The target was a bacterial GmrSD restriction endonuclease domain-containing protein, and the sequence used may represent a single domain of it. Its binding site spanned helices, strands and loops, with hydrophobic side chains lying among charged ones.

Target sequence: MKRDNDRQTAIILSIETTFEIEHIYARNRNEKENSLTDARNVESLGNKALLEKRINIRASDYRFTDKKKYYEGFTNSKGQIKEGTGVVELLDLTATSADFTENDIIDRYKKMIDR

The starting design was a helical minibinder of 67 residues: SRAEILERINEEAVPAINQILKRAKADGTLPTMTKADLAAQVRRFFRARGYSDDEIEYVLELAGLNQ

Folding the sequences together gives this model.
């Protein structure tokens, strides 16, 4: 009935996809803004996920609040559908978090290690 | 340590998954490859490299391939 699950599967398998490491808090933001109290956190496991290269390019070095639409998918001004990610972990973040800050990096890292 | 293992997995996951997808494209199977098919190949890749089931599940969650 809902086509969203079928489209998520199709994005991963029916589109030629290369994955890259996504820095959820972008490297360039930290370099330009000097915004992390511990700069090592930008390279933390808590700040990393896999992401389809086509989405990684579009999400660029934006803030998480702007990256959300690229993760979720959107329809552009020309009416073209831009498919979101198949990576459920990132979709869960967009659904539950308004922003992604240094404290979120630290919390996510702890959850990953404590598993 | 667990942190070191997970960091190594992150470094290996991208090239491993990309190689699996590239091979599937080259042999014509990519259009029929499901998430389950990709997950199975990822499991085989990391199991062959000596990773535990728990570490392999981390890779699958990272890539959105967990069940």
């Amino acid at each position: 009935m809902k086509r969203d699950n079928d489209r998520q599967t199709a994005i991963i398998l029916s589109i030629e996809t290369t994955f890259e490491i996504e820095h959820i808090y972008a490297r360039n933001r930290n370099e330009k803004e000097n915004s992390l109290t511990d700069a090592r956190n930008v390279e933390s496991l808590g700040n990393k996920a896999l992401l389809e290269k086509r989405i990684n390019i579009r999400a660029s070095d934006y803030r998480f609040t702007d990256k959300k639409k690229y993760y979720e998918g959107f329809t552009n001004s020309k009416g073209q559908i831009k498919e979101g990610t198949g990576v459920v972990e990132l979709l869960d973040l967009t659904a539950t978090s308004a922003d992604f800050t240094e404290n979120d990096i630290i919390d996510r890292y702890k959850k990953m290690i404590d598993r | 340590s667990r942190a070191e293992i997970l960091e190594r997995i992150n470094e290996e996951a991208v090239p491993a998954i990309n190689q699996i997808l590239k091979r599937a494209k080259a042999d014509g199977t990519l259009p029929t490859m499901t998430k389950a098919d990709l997950a199975a190949q990822v499991r085989r890749f990391f199991r062959a490299r000596g990773y535990s089931d728990d570490e392999i599940e981390y890779v699958l969650e990272l890539a959105g391939l967990n069940q």

All structures and changes in binding described here were predicted by computer, and none was measured at the bench.

At the start, the binder's first helix ran from target Ile113 and Arg115, past Leu45, to the strand containing Phe19 and Ile21. Its third helix met target Ala49, Leu50 and Arg115.

Round 1 changed binder asparagine 18 to glutamine. In the first helix, Asn18 had rested against target Thr18 and hydrogen-bonded to the backbone of target Phe19. The mutation was predicted to destabilize binding and was discarded. No reliable pose emerged, so the contacts could not show why the longer amide fared worse.

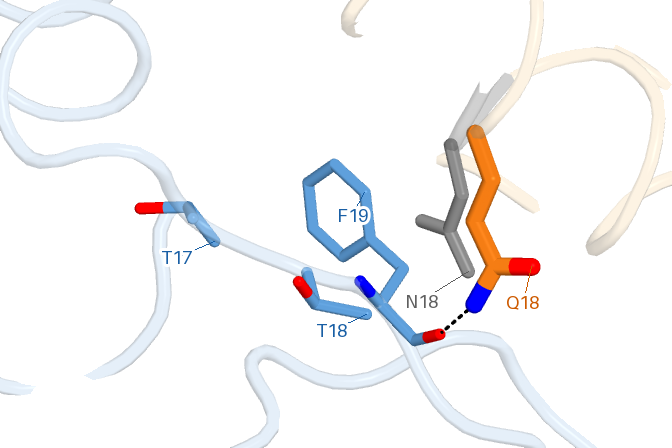
Binder asparagine 18 (gray) to glutamine (orange), with target Thr17, Thr18 and Phe19 (blue). In every panel, a dashed line is a polar contact in that particular model; the text goes by what most predictions agree on, which may be fewer bonds.

Round 2 changed glutamate 11 to histidine, at a first-helix position with no lasting target contact. This rendered the binder neither more nor less potent in predicted binding, and the starting design stood. His11 only grazed target Lys48, probably too lightly to matter, while binder Arg2 stopped packing against target Arg115.

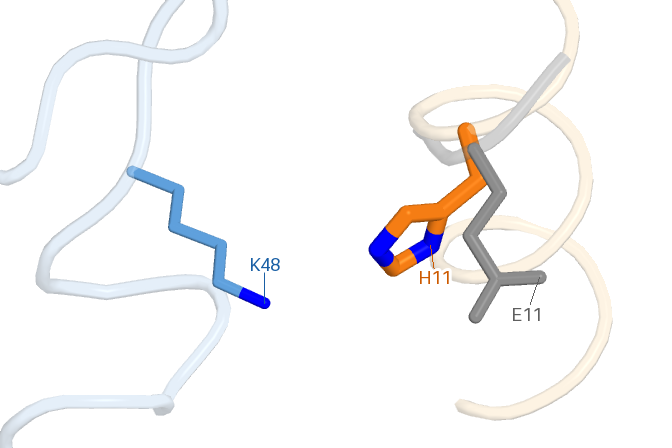
Glutamate 11 to histidine, with target Lys48.

Round 3 combined leucine 6 to proline with lysine 35 to glutamate. Leu6, in the first helix, had lain against target Leu45, and Lys35, in the second, had brushed target Gln8, Thr9, Leu13 and Gly86. Under these mutations, predicted binding was worse, and both were dropped. The binder could not be placed with confidence. Proline may have disrupted the helix, but the charge reversal could also have contributed.

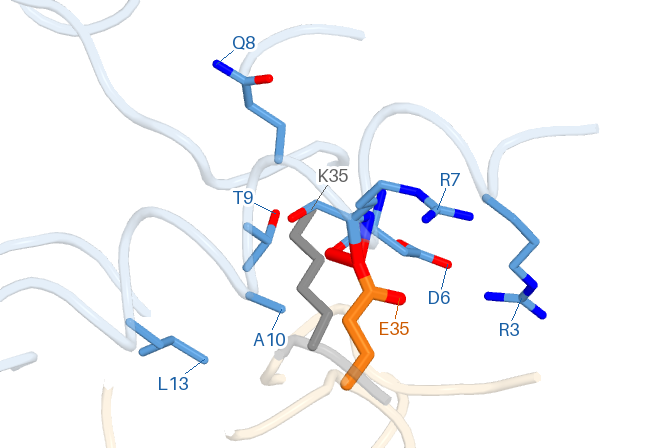
Lysine 35 to glutamate, with target residues including Gln8, Thr9 and Leu13.

Round 4 changed arginine 2 to lysine. From the start of the first helix, Arg2 had hydrogen-bonded to the target backbone at Met112 and Ile113 and leaned on Ile113 and Arg115. The variant was expected to bind about as well as the starting design and was not adopted. Lys2 bonded to the backbone of target Ile113 and Arg115, suggesting that either long, basic side chain could serve.

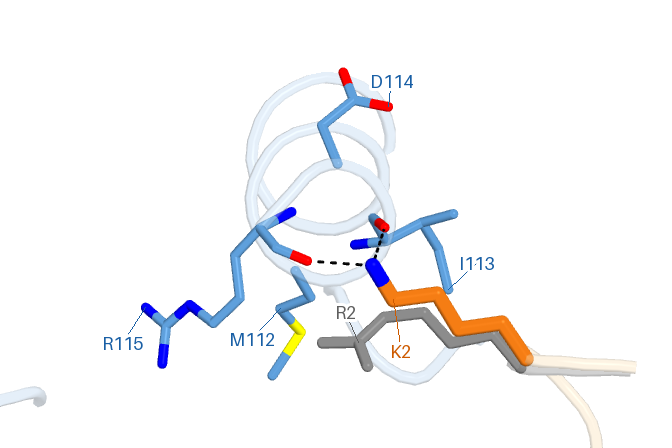
Arginine 2 to lysine, with target Met112 through Arg115.

Round 5 changed asparagine 10, a first-helix residue touching target Leu45, to methionine. The mutation was predicted to stabilize binding, and the variant became the best design so far. Met10 reached target Ile21 and Lys48 as well as Leu45. Its flexible, nonpolar chain probably suited this patch better than a short amide, outweighing contacts lost by binder Arg2 and Leu62.

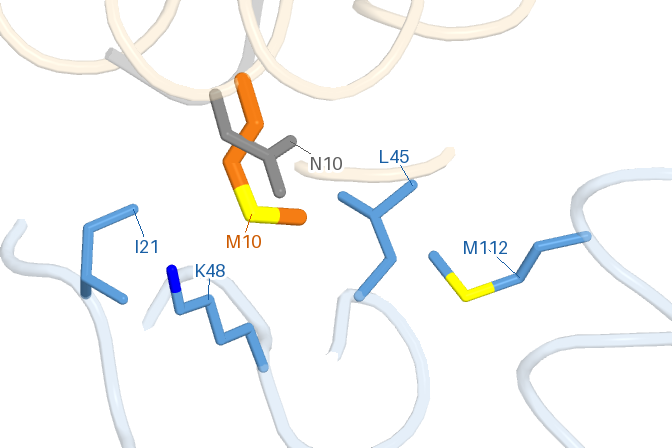
Asparagine 10 to methionine, with target Ile21, Leu45, Lys48 and Met112.

Round 6 paired glutamate 11 to histidine with lysine 25 to glutamate, both in the first helix. Glu11 had lacked a steady partner, whereas Lys25 had touched target Ile15 and formed a salt bridge with target Glu16. The pair rendered the binder far more potent in predicted binding, and both mutations were carried forward with Met10.

His11 now lay against target Ile21, Glu25 only skimmed target Ile15, and binder Glu7 exchanged its contact with target Leu45 for a salt bridge to target Lys48. Histidine alone had made no difference in round 2, but Met10 was absent then, so the gain could not be assigned to either mutation.

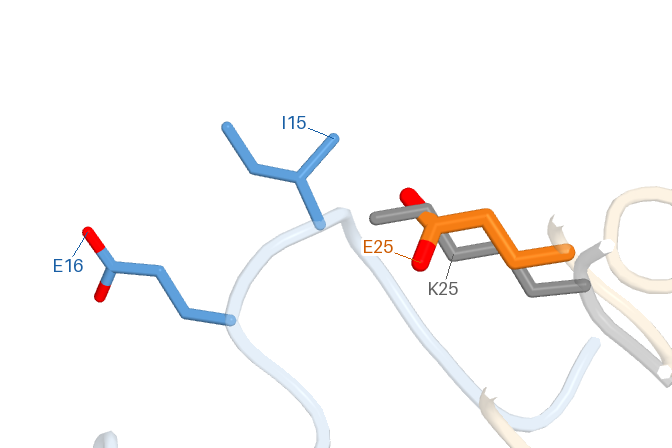
Lysine 25 to glutamate, with target Ile15 and Glu16.

Round 7 combined leucine 21 to alanine with alanine 63 to methionine. Leu21, in the first helix, had covered target Leu13 and Phe19, while Ala63, in the third, had lightly touched target Phe19, Leu50, Gly86 and Val87. Under these mutations, computed binding was far worse, and neither was kept. Ala21 held no steady contact, and although Met63 met target Phe19 and Leu50, binder Leu6 lost target Ile113 and binder Val14 lost target Leu50. Either a gap at position 21 or crowding at 63 could have been responsible.

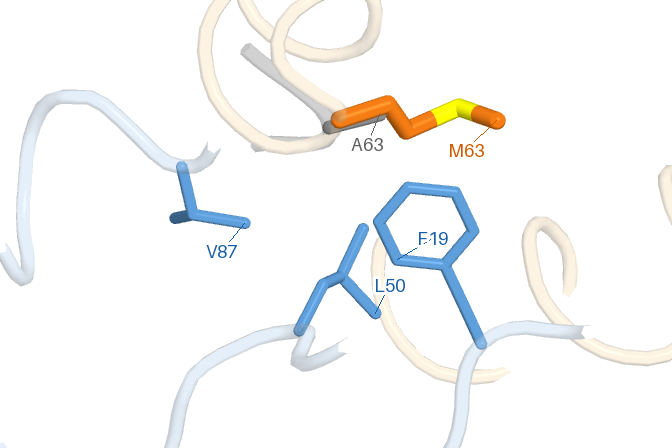
Alanine 63 to methionine, with target Phe19, Leu50 and Val87.

Round 8 changed leucine 6 to isoleucine and proline 31 to isoleucine. Leu6 had contacted target Leu45 and Ile113, and the loop residue Pro31 had grazed target Ile11. The variant was expected to bind less tightly than the best design so far and was set aside. Ile6 added target Met112, Ile31 brushed target Leu13, and binder Ala3 lost target Tyr109. A beta-branched residue in the helix or a less rigid loop might explain the decline.

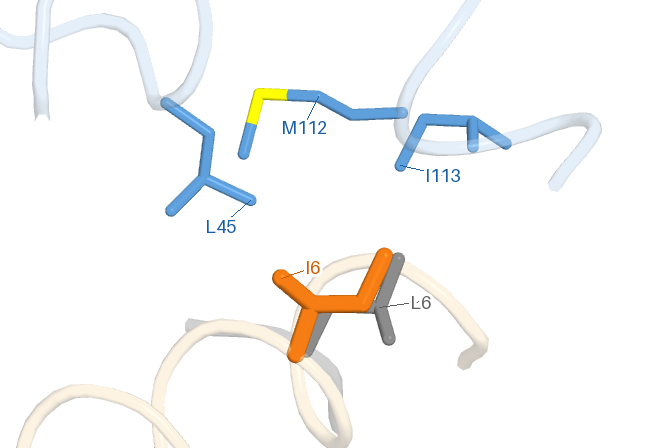
Leucine 6 to isoleucine, with target Leu45, Met112 and Ile113.

Round 9 changed alanine 63 to glutamine. The alanine had sat just within reach of target Phe19, Leu50, Gly86 and Val87. The mutation was predicted to be strongly destabilizing for binding and was rejected. Gln63 pressed against target Leu50, and new contacts appeared elsewhere, to no benefit. Together with round 7, this suggested that the largely hydrophobic spot suited a small side chain.

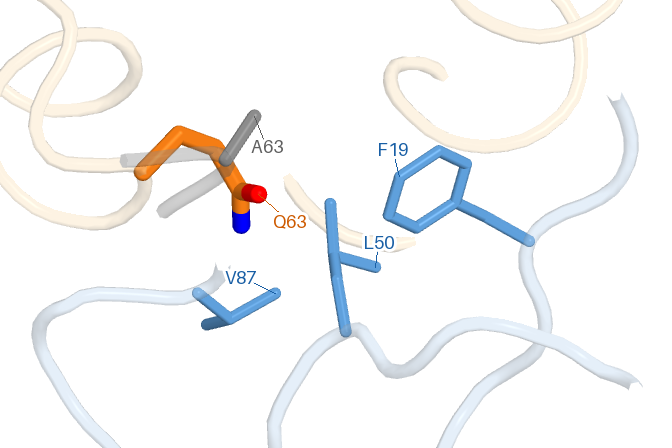
Alanine 63 to glutamine, with target Phe19, Leu50 and Val87.

Round 10 changed lysine 35 to methionine, where the lysine had made glancing contact with target Gln8, Ala10 and Gly86. This rendered the binder far less potent in modelled binding, so lysine stayed. Met35 skimmed target Ala10 and Ile12, while binder Ala3, Leu6 and Val14 all lost packing. The faint local contacts did not explain so large an effect, although both variants tried here had removed a positive charge.

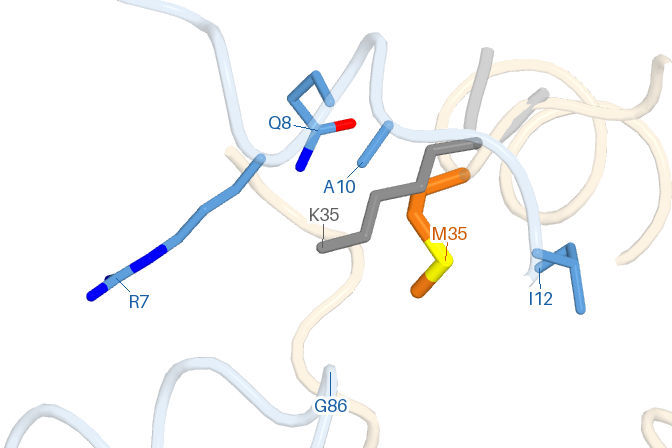
Lysine 35 to methionine, with target Arg7, Gln8, Ala10, Ile12 and Gly86.

Round 11 changed leucine 62 to alanine in the third helix, where the leucine had rested on target Leu50. Under this mutation, predicted binding was far worse, and leucine was retained. Ala62 scarcely reached target Leu50, Val87 and Glu89, and binder Leu6 and Val14 again lost contacts. The leucine's nonpolar bulk probably helped seat both contacting helices.

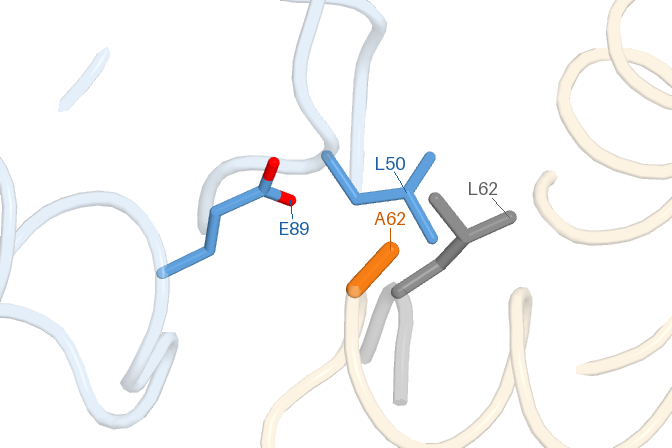
Leucine 62 to alanine, with target Leu50 and Glu89.

Round 12 changed glycine 64 to asparagine. In the loop after the third helix, Gly64 had brushed target Gly86, Val87 and Val88. The variant was expected to bind far less tightly than the best design so far and was dropped. Asn64 settled against target Val88, but binder Leu6 lost target Ile113. Glycine may have allowed a close approach or a backbone turn that larger residues could not.

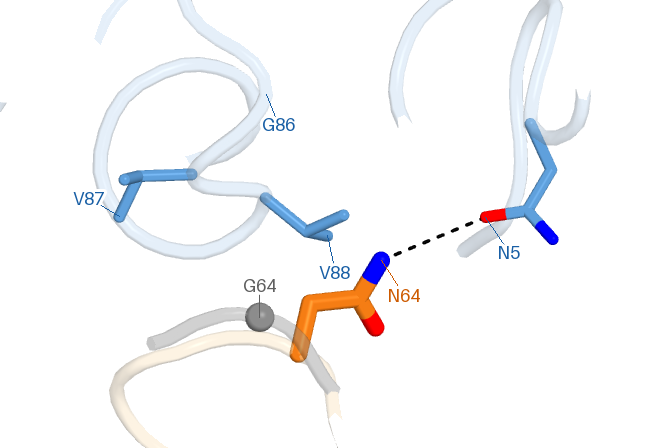
Glycine 64 to asparagine, with target Asn5, Gly86, Val87 and Val88.

Round 13 combined glutamate 61 to lysine with leucine 62 to proline. In the third helix, Glu61 had formed a salt bridge with target Arg115, and Leu62 had contacted target Leu50. The pair was predicted to destabilize binding greatly and was discarded. Lys61 found no steady partner, Pro62 met target Glu89 and made a backbone hydrogen bond with target Val88, and the first helix lost packing against target Ile113. Charge reversal and helix distortion were both plausible causes.

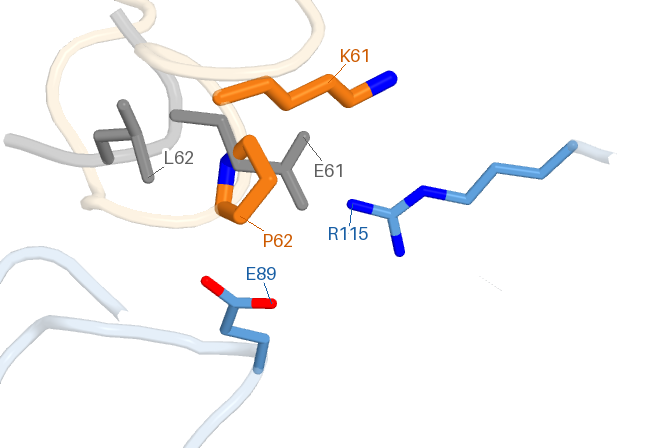
Leucine 62 to proline and glutamate 61 to lysine, with the old binder overlaid on the new pose and target Glu89 and Arg115 drawn.

Round 14 changed asparagine 18 to arginine. Asn18 had still touched target Thr18 and bonded to the backbone of target Phe19. The mutation rendered the binder more potent in predicted binding and joined the best design so far. Arg18 gave up the hydrogen bond and lay near the like charge of target Lys53, so its own contacts did not explain the gain. The benefit may have come from a shift in packing: binder Met10, Val14 and Leu21 gained target Ala49, Phe19 and Thr18, respectively, although other contacts were lost.

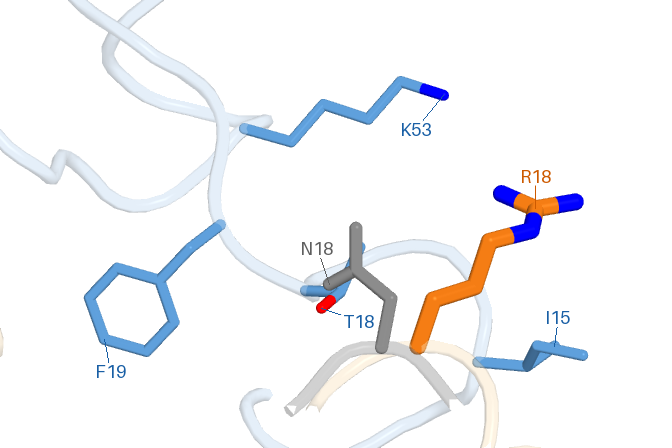
Asparagine 18 to arginine, with target Ile15, Thr18, Phe19 and Lys53.

Round 15 paired alanine 3 to tryptophan with glutamate 61 to glutamine. Ala3, in the first helix, had sat against target Tyr109, and Glu61 had bridged to target Arg115. Under these mutations, computed binding was far worse, and neither was kept. Trp3 spread across target Ser44, Leu45 and Tyr109, while Gln61 merely grazed target Glu89. The loss of the salt bridge echoed round 13, but its cost could not be separated from that of tryptophan's bulk.

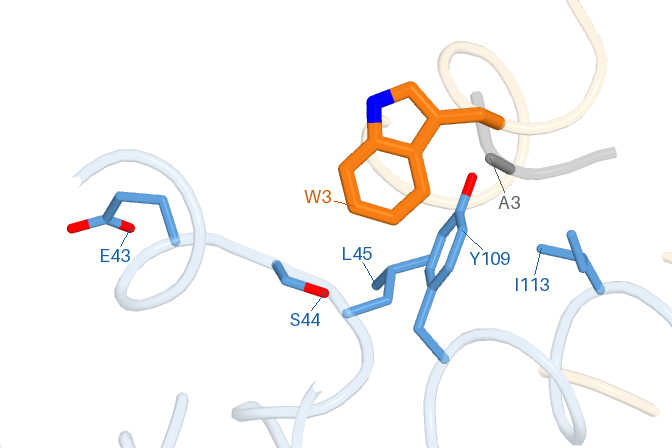
Alanine 3 to tryptophan, with target Glu43, Ser44, Leu45, Tyr109 and Ile113.

Round 16 changed alanine 13, a first-helix residue in faint contact with target Leu50, to leucine. The variant was expected to bind far less tightly than the best design so far and was rejected. The new leucine packed against target Leu50, but binder Asp54 lost its salt bridge to target Arg115, and binder Tyr58 left target Met112. The added volume may have displaced the third helix.

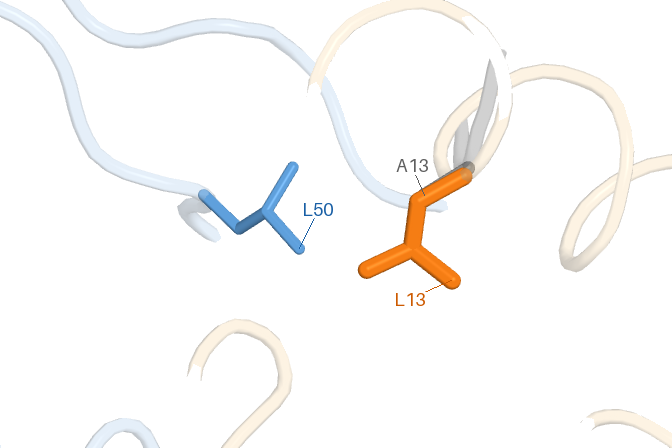
Alanine 13 to leucine, with target Leu50.

Round 17 changed glutamate 25, which had only skimmed target Ile15, to glycine. The mutation was predicted to be about neutral for binding, and glutamate remained. Gly25 made no lasting contact, while binder His11 gained packing against target Lys48. The glutamate side chain itself therefore seemed to contribute little.

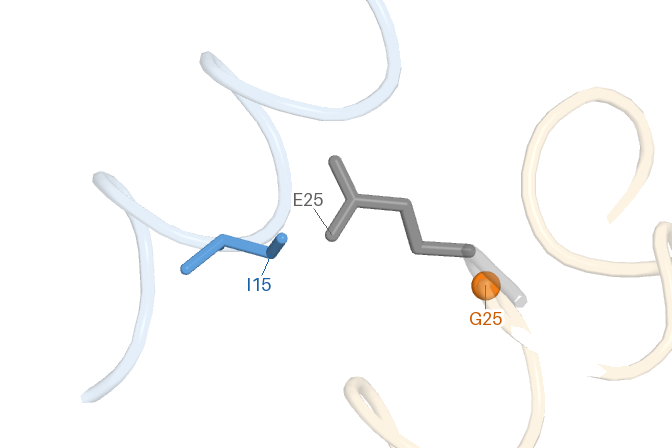
Glutamate 25 to glycine, with target Ile15.

Round 18 combined aspartate 54 to alanine with glycine 64 to histidine. Asp54, in the third helix, had formed a salt bridge with target Arg115, and Gly64 had lightly touched target Gly86 and Val87. The pair rendered the binder far less potent in modelled binding and was dropped. Ala54 lost contact, whereas His64 met target Phe19, Gly86 and Val87 and hydrogen-bonded to the backbone of the latter two. Binder Tyr58 and Leu62 both left target Met112. The missing charge, the loss of glycine or both may have outweighed the new bonds.

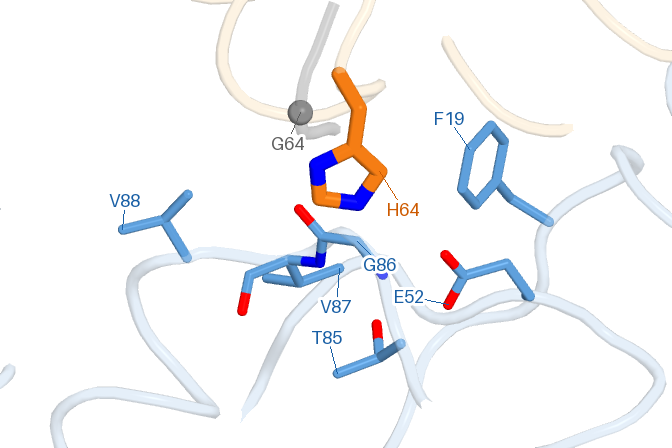
Glycine 64 to histidine, with target residues including Phe19, Gly86 and Val87.

Round 19 changed glutamate 57 to alanine, at a third-helix position without a steady target partner. Under this mutation, predicted binding was essentially unaffected, and it was not adopted. Ala57 just reached target Arg115, consistent with a position at the margin of the interface.

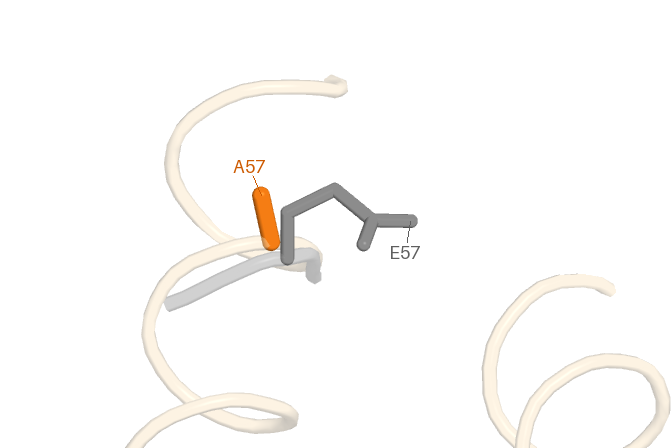
Glutamate 57 to alanine, with no target residue near enough to be drawn.

The best design overall came from round 14 and was predicted to bind far better than the start, with a confidently modelled interface. It carried asparagine 10 to methionine, glutamate 11 to histidine, asparagine 18 to arginine and lysine 25 to glutamate.

Final sequence: SRAEILERIMHEAVPAIRQILKRAEADGTLPTMTKADLAAQVRRFFRARGYSDDEIEYVLELAGLNQ

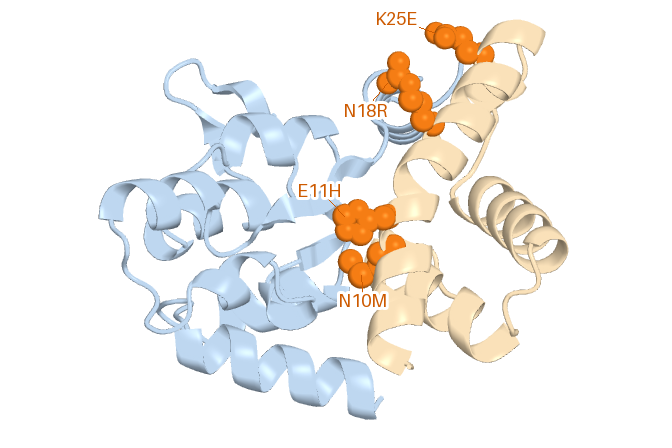
The final complex, with the target in pale blue, the binder in pale orange and side chains that differ from the start as orange spheres.

Against this target, the predictions favored a first helix with a nonpolar face, in which binder Leu6, Met10, Val14, Ile17 and Leu21 covered target Leu45, Ile21, Phe19 and Leu13. Methionine at binder position 10 and arginine at 18 each helped as single mutations, whereas His11 and Glu25 showed a benefit only when introduced together. Polar contacts bordered this face: binder Glu7 and His11 engaged target Lys48, a basic residue at binder position 2 bonded to the target backbone, and the binder's acidic Asp54 and Glu61 paired with target Arg115. Those two acids appeared worth preserving, although neither was mutated alone.

The predictions also favored keeping the binder's bulky Leu62, its Lys35, and the small Ala13, Ala63 and Gly64, while positions 25 and 57 tolerated smaller, uncharged residues. They disfavored glutamine at 18, variants with proline in a contacting helix, and especially larger side chains at 13, 63 and 64, where added local contact repeatedly came with far weaker predicted binding.